Mutating a nanobody against phosphoribosyl-ATP pyrophosphatase

The target is bacterial phosphoribosyl-ATP pyrophosphatase: MHTIFSTLESLIADRLQAAPEASYVASLNAKGLDAILKKIGEESSEVIIAAKNASHDEIVYEACDLIFHLFILLKQQNIPLSDIEKELTRRLGVSGLTEKANRNTN

The starting nanobody, numbered sequentially along its chain: QLQLVESGGGLVQAGGSLRLSCTASGSSSFMGWFRQGPGKEREFVAVILMSGGSTYYVDSVKGRFTISRDNAKNTLYLQMNSLKSEDTAVYYCAADDPRRPYRYAYWGKGTRVTVSS

The predicted pose of the binder on its target:
């Protein structure tokens, strides 16, 4: 399935192949997991600030920055976007009763 | 600073074809086409990843437009087929700076496409 999100995933994969000095993504990854996690926290805070400012454009801007860094984490951990899609599909396609029953049996 | 120069625009009859070109003064990790019709906001048309060649299109052009690139020439193309009057717009080439978080950082001045009925 080709979506703008799968295109973004591919861009991140491509940028990881570049030298750290030539690619923001490669640079961030070279700093390690904690650096990626710090960016996710920072961008989450920017989303909060944008929402408190009641700015549609700022919220969209910062949400996209958060999504970008979240996708870097997923790629660094070798988690394909399709795993996220599968889990979301399960939640939307499985009733609350079925989900509750599954948790109770485990 | 990356410079982008579009060409290939012109007047064409509905149902016809045009091929737009965009020459870049250097390399980038993704390039795209945008368009702005009369009295409208600029809208996304298509993007291509320069290394792997993955593409993404706005729904209104799927099956009619093909984005492509020639990395050796730093050139982006847009093949536009089955043109409609609603495709009339100034078409802009855009490119990223891969050293920054992902965003289009550079824009061309545009090339005008007019589709007559």
């Amino acid at each position: 399935m080709h979506t703008i999100f799968s295109t973004l995933e591919s861009l991140i994969a491509d940028r990881l192949q570049a030298a750290p000095e030539a690619s923001y993504v490669a640079s961030l990854n070279a700093k390690g997991l904690d650096a990626i996690l710090k960016k996710i926290g920072e961008e989450s805070s920017e989303v909060i600030i944008a929402a408190k400012n009641a700015s549609h454009d700022e919220i969209v801007y910062e949400a996209c920055d958060l999504i970008f860094h979240l996708f870097i984490l997923l790629k660094q951990q070798n988690i394909p976007l399709s795993d996220i899609e599968k889990e979301l599909t399960r939640r939307l396609g499985v009733s609350g009763l079925t989900e509750k029953a599954n948790r109770n049996t485990n | 600073q990356l410079q982008l120069v579009e060409s290939g625009g012109g007047l064409v009859q509905a149902g016809g074809s045009l091929r737009l070109s965009c020459t870049a003064s250097g390399s980038s990790s993704f390039m795209g086409w945008f368009r702005q019709g009369p009295g409208k906001e600029r809208e996304f048309v298509a993007v291509i990843l320069m290394s792997g060649g993955s593409t993404y299109y706005v729904d209104s052009v799927k099956g009619r437009f093909t984005i492509s690139r020639d990395n050796a020439k730093n050139t982006l193309y847009l093949q536009m087929n089955s043109l409609k009057s609603e495709d009339t717009a100034v078409y802009y080439c855009a490119a990223d700076d891969p050293r920054r978080p992902y965003r289009y950082a550079y824009w061309g001045k545009g090339t005008r496409v007019t589709v007559s009925s």

Every binding verdict here comes from a predicted structure, so both are computed rather than measured.

1. Do Tyr56→Ser, Pro98→Ile and Pro101→Asp make a stronger binder, a weaker one, or no difference? A far weaker one is predicted, so the starting design stays the baseline. Tyr56 normally rests on target Thr3 and Ile4, Pro98 shares a backbone hydrogen bond with target Tyr24, and Pro101 only grazes the surface. The variant cannot be placed reliably, and no single mutation can be blamed.

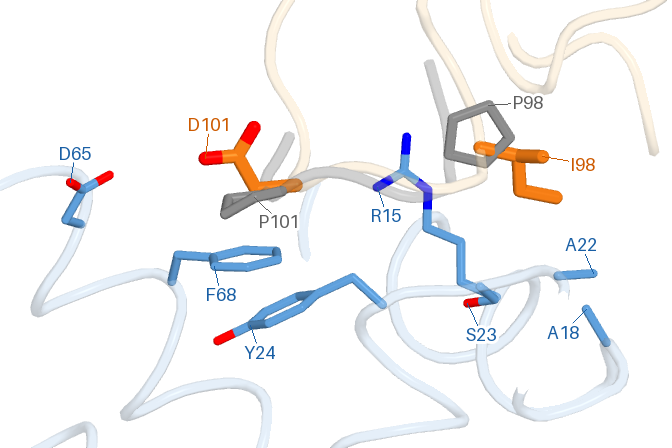
Pro98→Ile and Pro101→Asp near target Arg15, Tyr24 and Phe68, with old side chains gray, new ones orange and target residues blue. Here and below, any dashes link polar atoms that lie close in one sampled model; the text follows the consensus of the predictions, so the two can differ.

2. Is Tyr102→Ile expected to keep, gain or lose binding? Likely to keep it, and the baseline stands. Isoleucine preserves packing on target Leu8 and Phe68 and adds Leu11. That may offset losing a hydrogen bond to the target's Cys64 backbone, along with binder Arg103's packing on target Tyr61 and salt bridge to Asp65.

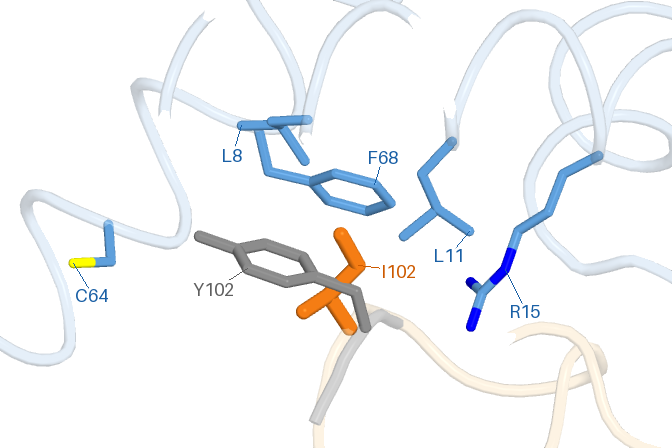
Tyr102→Ile among target Leu8, Leu11, Cys64 and Phe68.

3. Any binding benefit from Ser54→Val? Yes, a predicted benefit, and it joins the baseline. Serine brushes target Ser10, while valine also skims His2 and Thr7. A nonpolar group may cover this edge better, though such light contacts explain little.

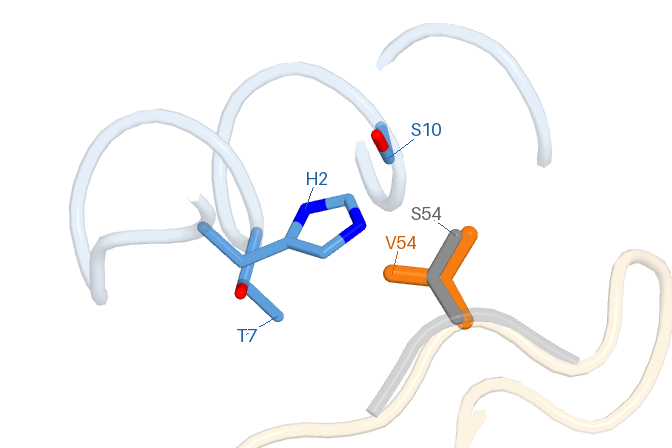
Ser54→Val beside target His2, Thr7 and Ser10.

4. Up, down or flat: where does Pro98→Gln send predicted binding? Sharply down, so proline stays. Glutamine keeps the backbone hydrogen bond with target Tyr24 and adds packing on Arg15, so the contacts don't explain the loss. Proline's rigid ring may help shape the binder's loop.

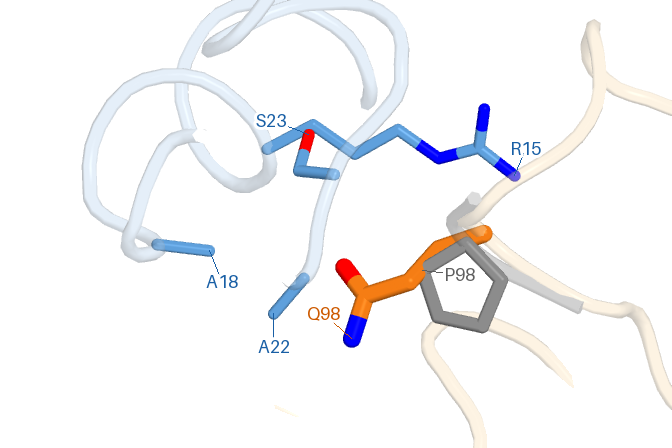
Pro98→Gln near target Arg15, Ala22 and Ser23.

5. What do Ser51→Asn, Asp96→Trp and Tyr102→Ser do to binding? They greatly weaken it in the model, leaving no dependable binding position, and are dropped. In the baseline, Ser51 meets target Asp14, Asp96 pairs with target Arg15, and Tyr102 covers target Leu8 and Phe68. Removing both a charge and hydrophobic bulk plausibly hurts, but this round cannot separate the effects.

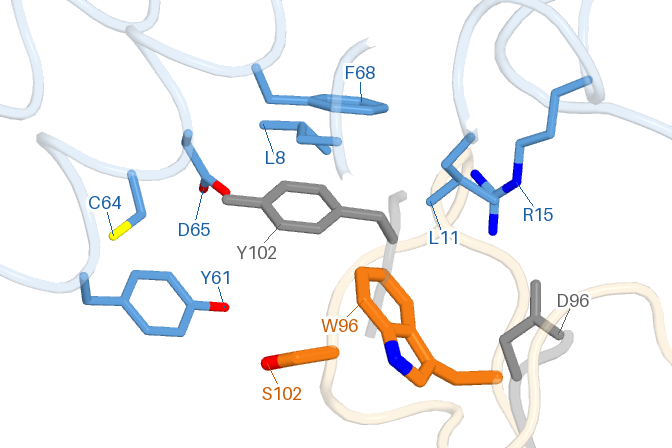
Tyr102→Ser and Asp96→Trp, laid onto the earlier design's pose, near target Leu8, Arg15 and Phe68.

6. Is Arg99→Gln affinity-enhancing, affinity-reducing or neutral? Affinity-reducing, by prediction, so arginine remains. Both residues lie against target Ala22, and glutamine even adds a hydrogen bond to the backbone of target Glu21. Arginine's positive charge may simply suit that acidic neighbor better.

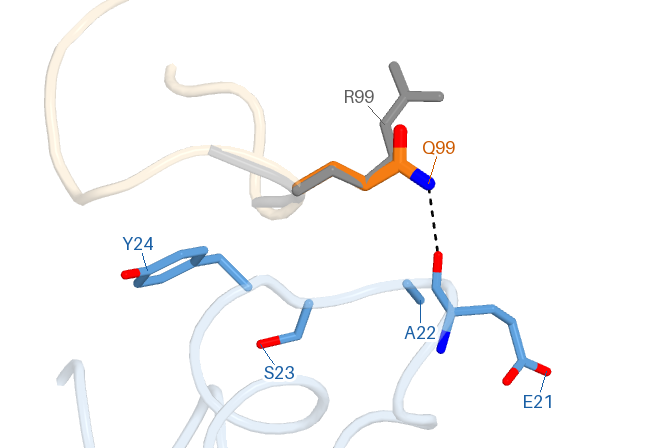
Arg99→Gln beside target Glu21 and Ala22.

7. Stronger, weaker or unchanged: where do Ser51→Arg, Tyr102→Ile and Arg103→Gly leave the binder? Much stronger, as computed, and all three enter the baseline. Arg51 extends the contact with target Asp14 to Gln17, bringing positive charge near an acid. Ile102 packs against target Leu11 and Phe68, where tyrosine met Leu8 and Phe68. Gly103 gives up the bonds to target Tyr61 and Asp65. Tyr102→Ile alone is neutral in round 2, so the gain probably involves the other mutations or the combination.

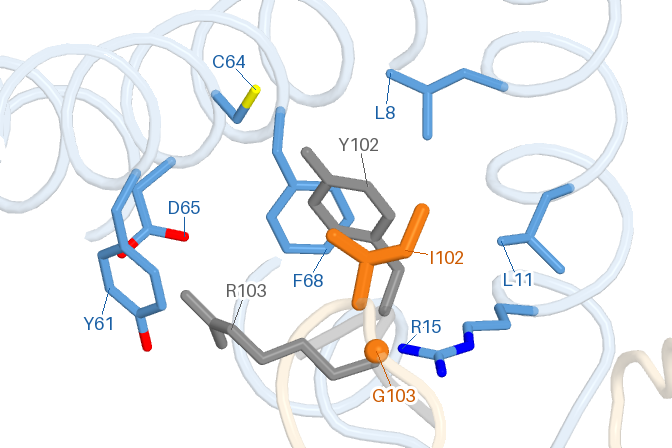
Tyr102→Ile and Arg103→Gly near target Leu11, Tyr61, Asp65 and Phe68.

8. Should we expect Leu49→Val to keep, gain or lose binding? Likely to lose a great deal, so leucine stays. Leucine spans Thr7, Ser10 and Leu11 on a target helix, whereas the shorter valine meets Leu11 and Asp14. Binder Val54 settles onto target Thr7 and Ser10, but binder Pro101 loses the packing it now has on target Phe68. Leucine's reach may help seat the whole interface.

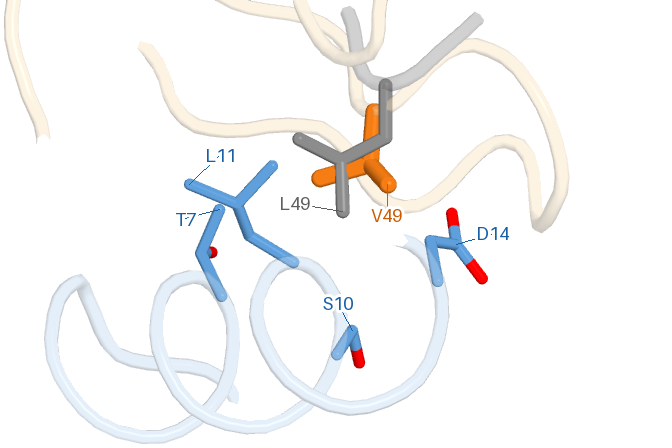
Leu49→Val against target Thr7, Ser10, Leu11 and Asp14.

9. Any benefit from combining Leu49→Val, Val54→Asn and Pro101→Ser? None: the set is a large predicted liability and is discarded. Val49 shifts as before, Asn54 leans on target Ser10, and the binder's Gly52 backbone gains a hydrogen bond to target Asp14. Ser101 only skims the target's Tyr24 and Phe68 rings, where proline sits snugly. Since Leu49→Val is already costly alone, the other two are hard to judge.

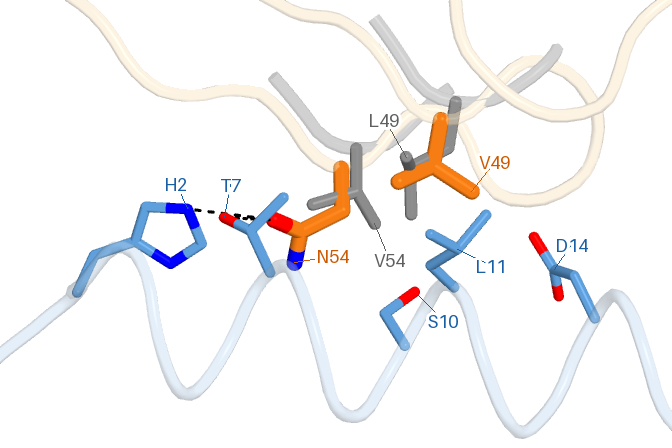
Leu49→Val and Val54→Asn near target Thr7, Ser10, Leu11 and Asp14.

10. Is binding up, down or flat with Arg51→Ser, Asp96→Glu and Pro98→Asp? Far down in the prediction, so the baseline holds. These mutations alter the partners of target Asp14, Gln17, Arg15 and Tyr24 all at once. No trustworthy complex emerges to show which matters most.

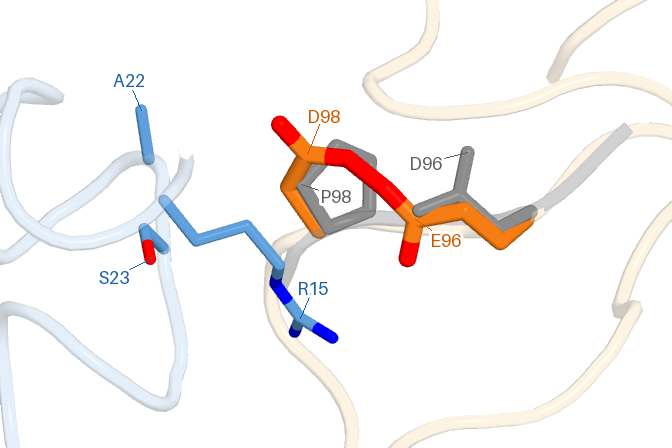
Pro98→Asp and Asp96→Glu near target Arg15, Ala22 and Ser23.

11. What does Asp96→Glu do alone? It greatly weakens predicted binding, so aspartate stays. The salt bridge to target Arg15 survives, but that arginine loses its hydrogen bond with binder Ser29 and gains one with the binder's Pro98 backbone. One extra carbon seems enough to disturb this network, even with the charge unchanged.

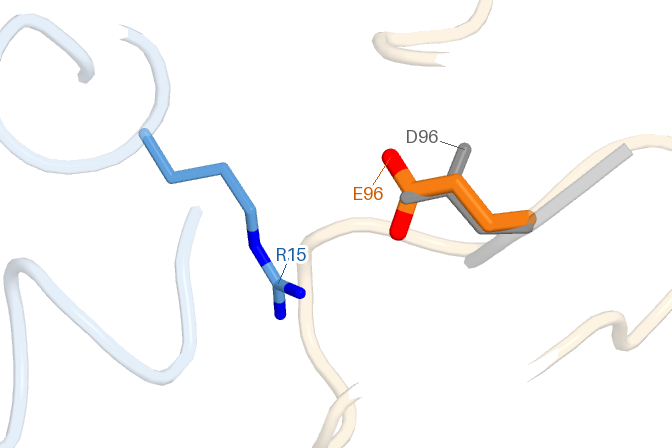
Asp96→Glu beside target Arg15.

12. Does Arg100→Gly enhance affinity, reduce it or leave it alone? It sharply reduces modelled affinity and is set aside. The backbone hydrogen bond to target Arg15 persists and binder Ile102 picks up target Leu8, but binder Pro101 loses its packing on target Tyr24 and Phe68. Flexible glycine may loosen the loop that positions the proline.

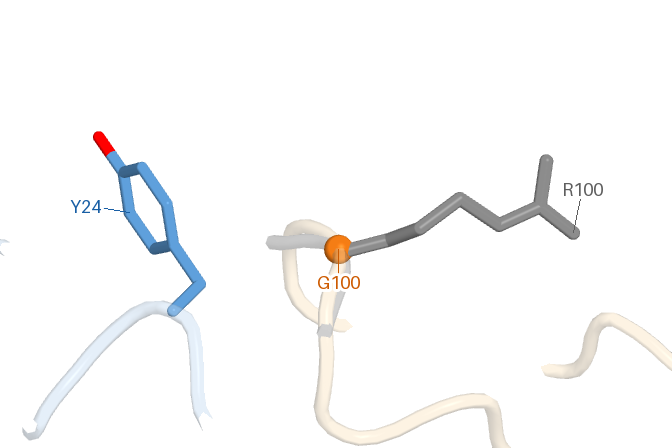
Arg100→Gly beside target Tyr24.

13. Which bin does Gly52→Ser fall into: stronger, weaker or no change? Stronger, by prediction, and the baseline takes it on. Glycine hardly reaches target Asp14, while serine hydrogen-bonds to it through both backbone and side chain. Binder Val54 also closes onto target Ser10. A small hydrogen-bond donor appears well matched to the target's carboxylate.

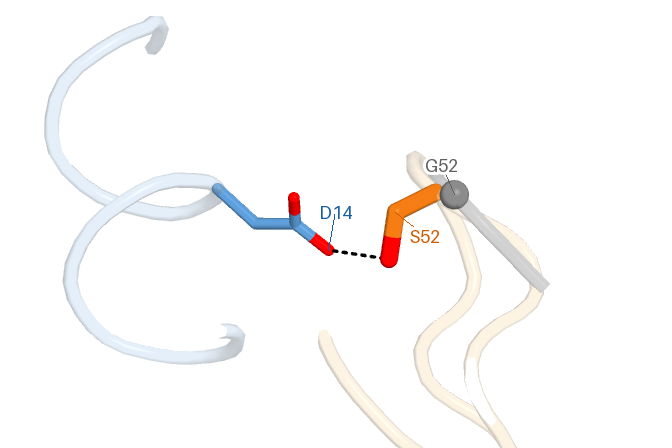
Gly52→Ser beside target Asp14.

14. Is Pro101→Tyr likely to keep, gain or lose binding? It is expected to keep it, and the baseline retains proline. Tyrosine maintains packing on target Tyr24 and Phe68, adds Asp65 and His69, and hydrogen-bonds to target Lys39, Glu43 and, through its own backbone, Arg15. Binder Ile102 also gains target Leu8. These extras bring no clear advantage, perhaps because stripping water from charged groups has a cost.

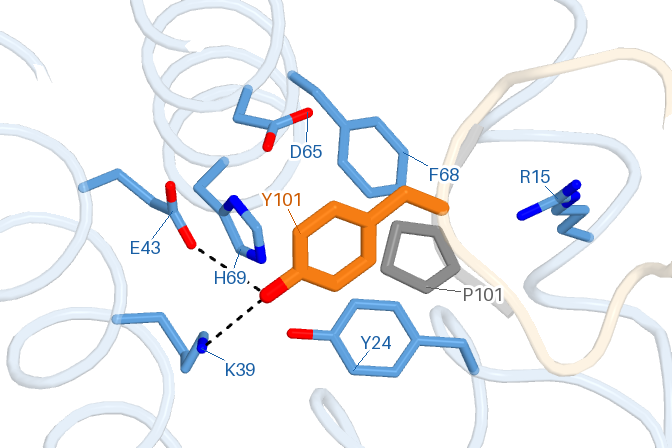
Pro101→Tyr among target Tyr24, Lys39, Glu43, Asp65, Phe68 and His69.

15. Any benefit from Val54→Ile, Arg99→Ile and Ile102→Asp? None: they are a heavy predicted liability, with no convincing fit to the target, and are left behind. Val54 normally touches target Ser10, and Arg99 target Ala22. Placing a charge where Ile102 meets the target's greasy Leu11 and Phe68 is a natural suspect, though it is not tested alone.

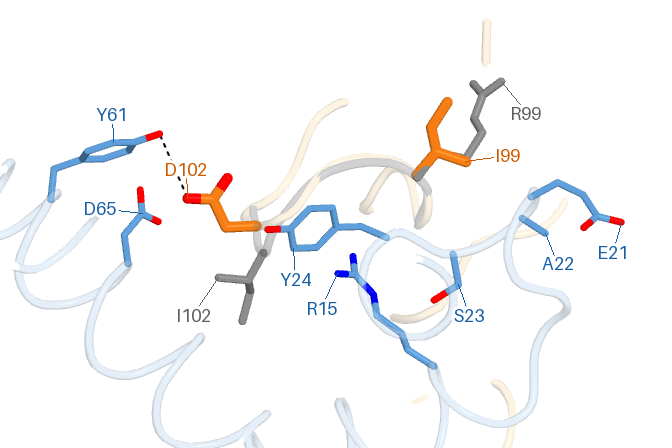
Arg99→Ile and Ile102→Asp with target Arg15, Glu21, Ala22 and Asp65.

16. Up, down or flat for Thr55→Leu, Tyr56→Asn and Arg99→Glu? Predicted binding is far down, and none is kept. Leu55 loses the backbone hydrogen bond to target His2. Asn56 merely grazes target Ile4, where tyrosine's ring covers both Thr3 and Ile4. Glu99 still contacts target Ala22 but brings negative charge near Glu21. Any of these could contribute.

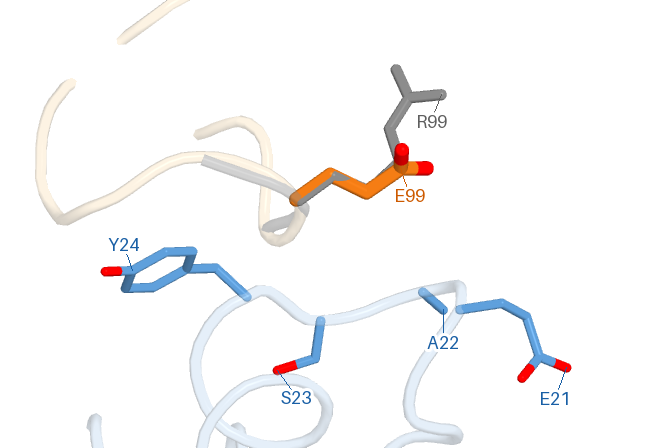
Arg99→Glu beside target Glu21 and Ala22.

The best design is the baseline from round 13, carrying Ser51→Arg, Gly52→Ser, Ser54→Val, Tyr102→Ile and Arg103→Gly. It is predicted to bind far better than the start, with a confidently modelled interface.

Its sequence: QLQLVESGGGLVQAGGSLRLSCTASGSSSFMGWFRQGPGKEREFVAVILMRSGVTYYVDSVKGRFTISRDNAKNTLYLQMNSLKSEDTAVYYCAADDPRRPIGYAYWGKGTRVTVSS

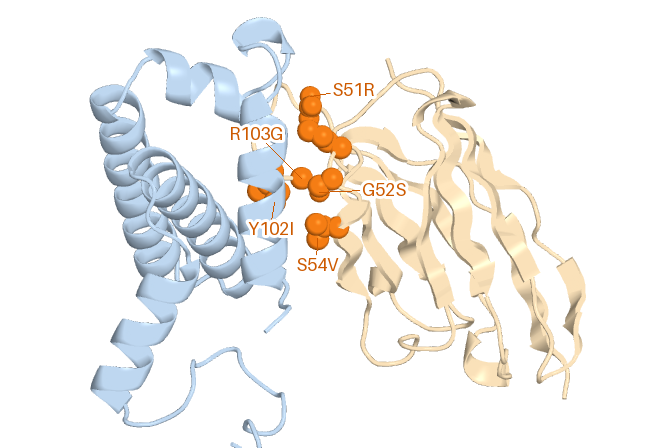
The final complex, with the target pale blue, the binder pale orange and side chains that differ from the start as orange spheres.

So what does this target want? Along its first helix and the adjoining loop, the predictions favor nonpolar cover: binder Leu49 across target Thr7, Ser10 and Leu11, flanked by binder Phe30, Val54 and Tyr56. At target Asp14 they favor a small donor, binder Ser52. Neighboring Arg51 fits too, although it and Gly103 are supported only as part of a set.

Around target Arg15, the models prefer the binder's short, acidic Asp96 alongside Ser29, followed in the loop by rigid Pro98 and arginines at 99 and 100. The target's Leu11, Tyr24 and Phe68 suit hydrophobic partners: proline or tyrosine at binder position 101, and isoleucine or tyrosine at 102.

The predictions argue against shortening binder Leu49, lengthening Asp96, making positions 98 or 100 more flexible, or removing the positive charge at 99. An added contact is no guarantee of better predicted binding.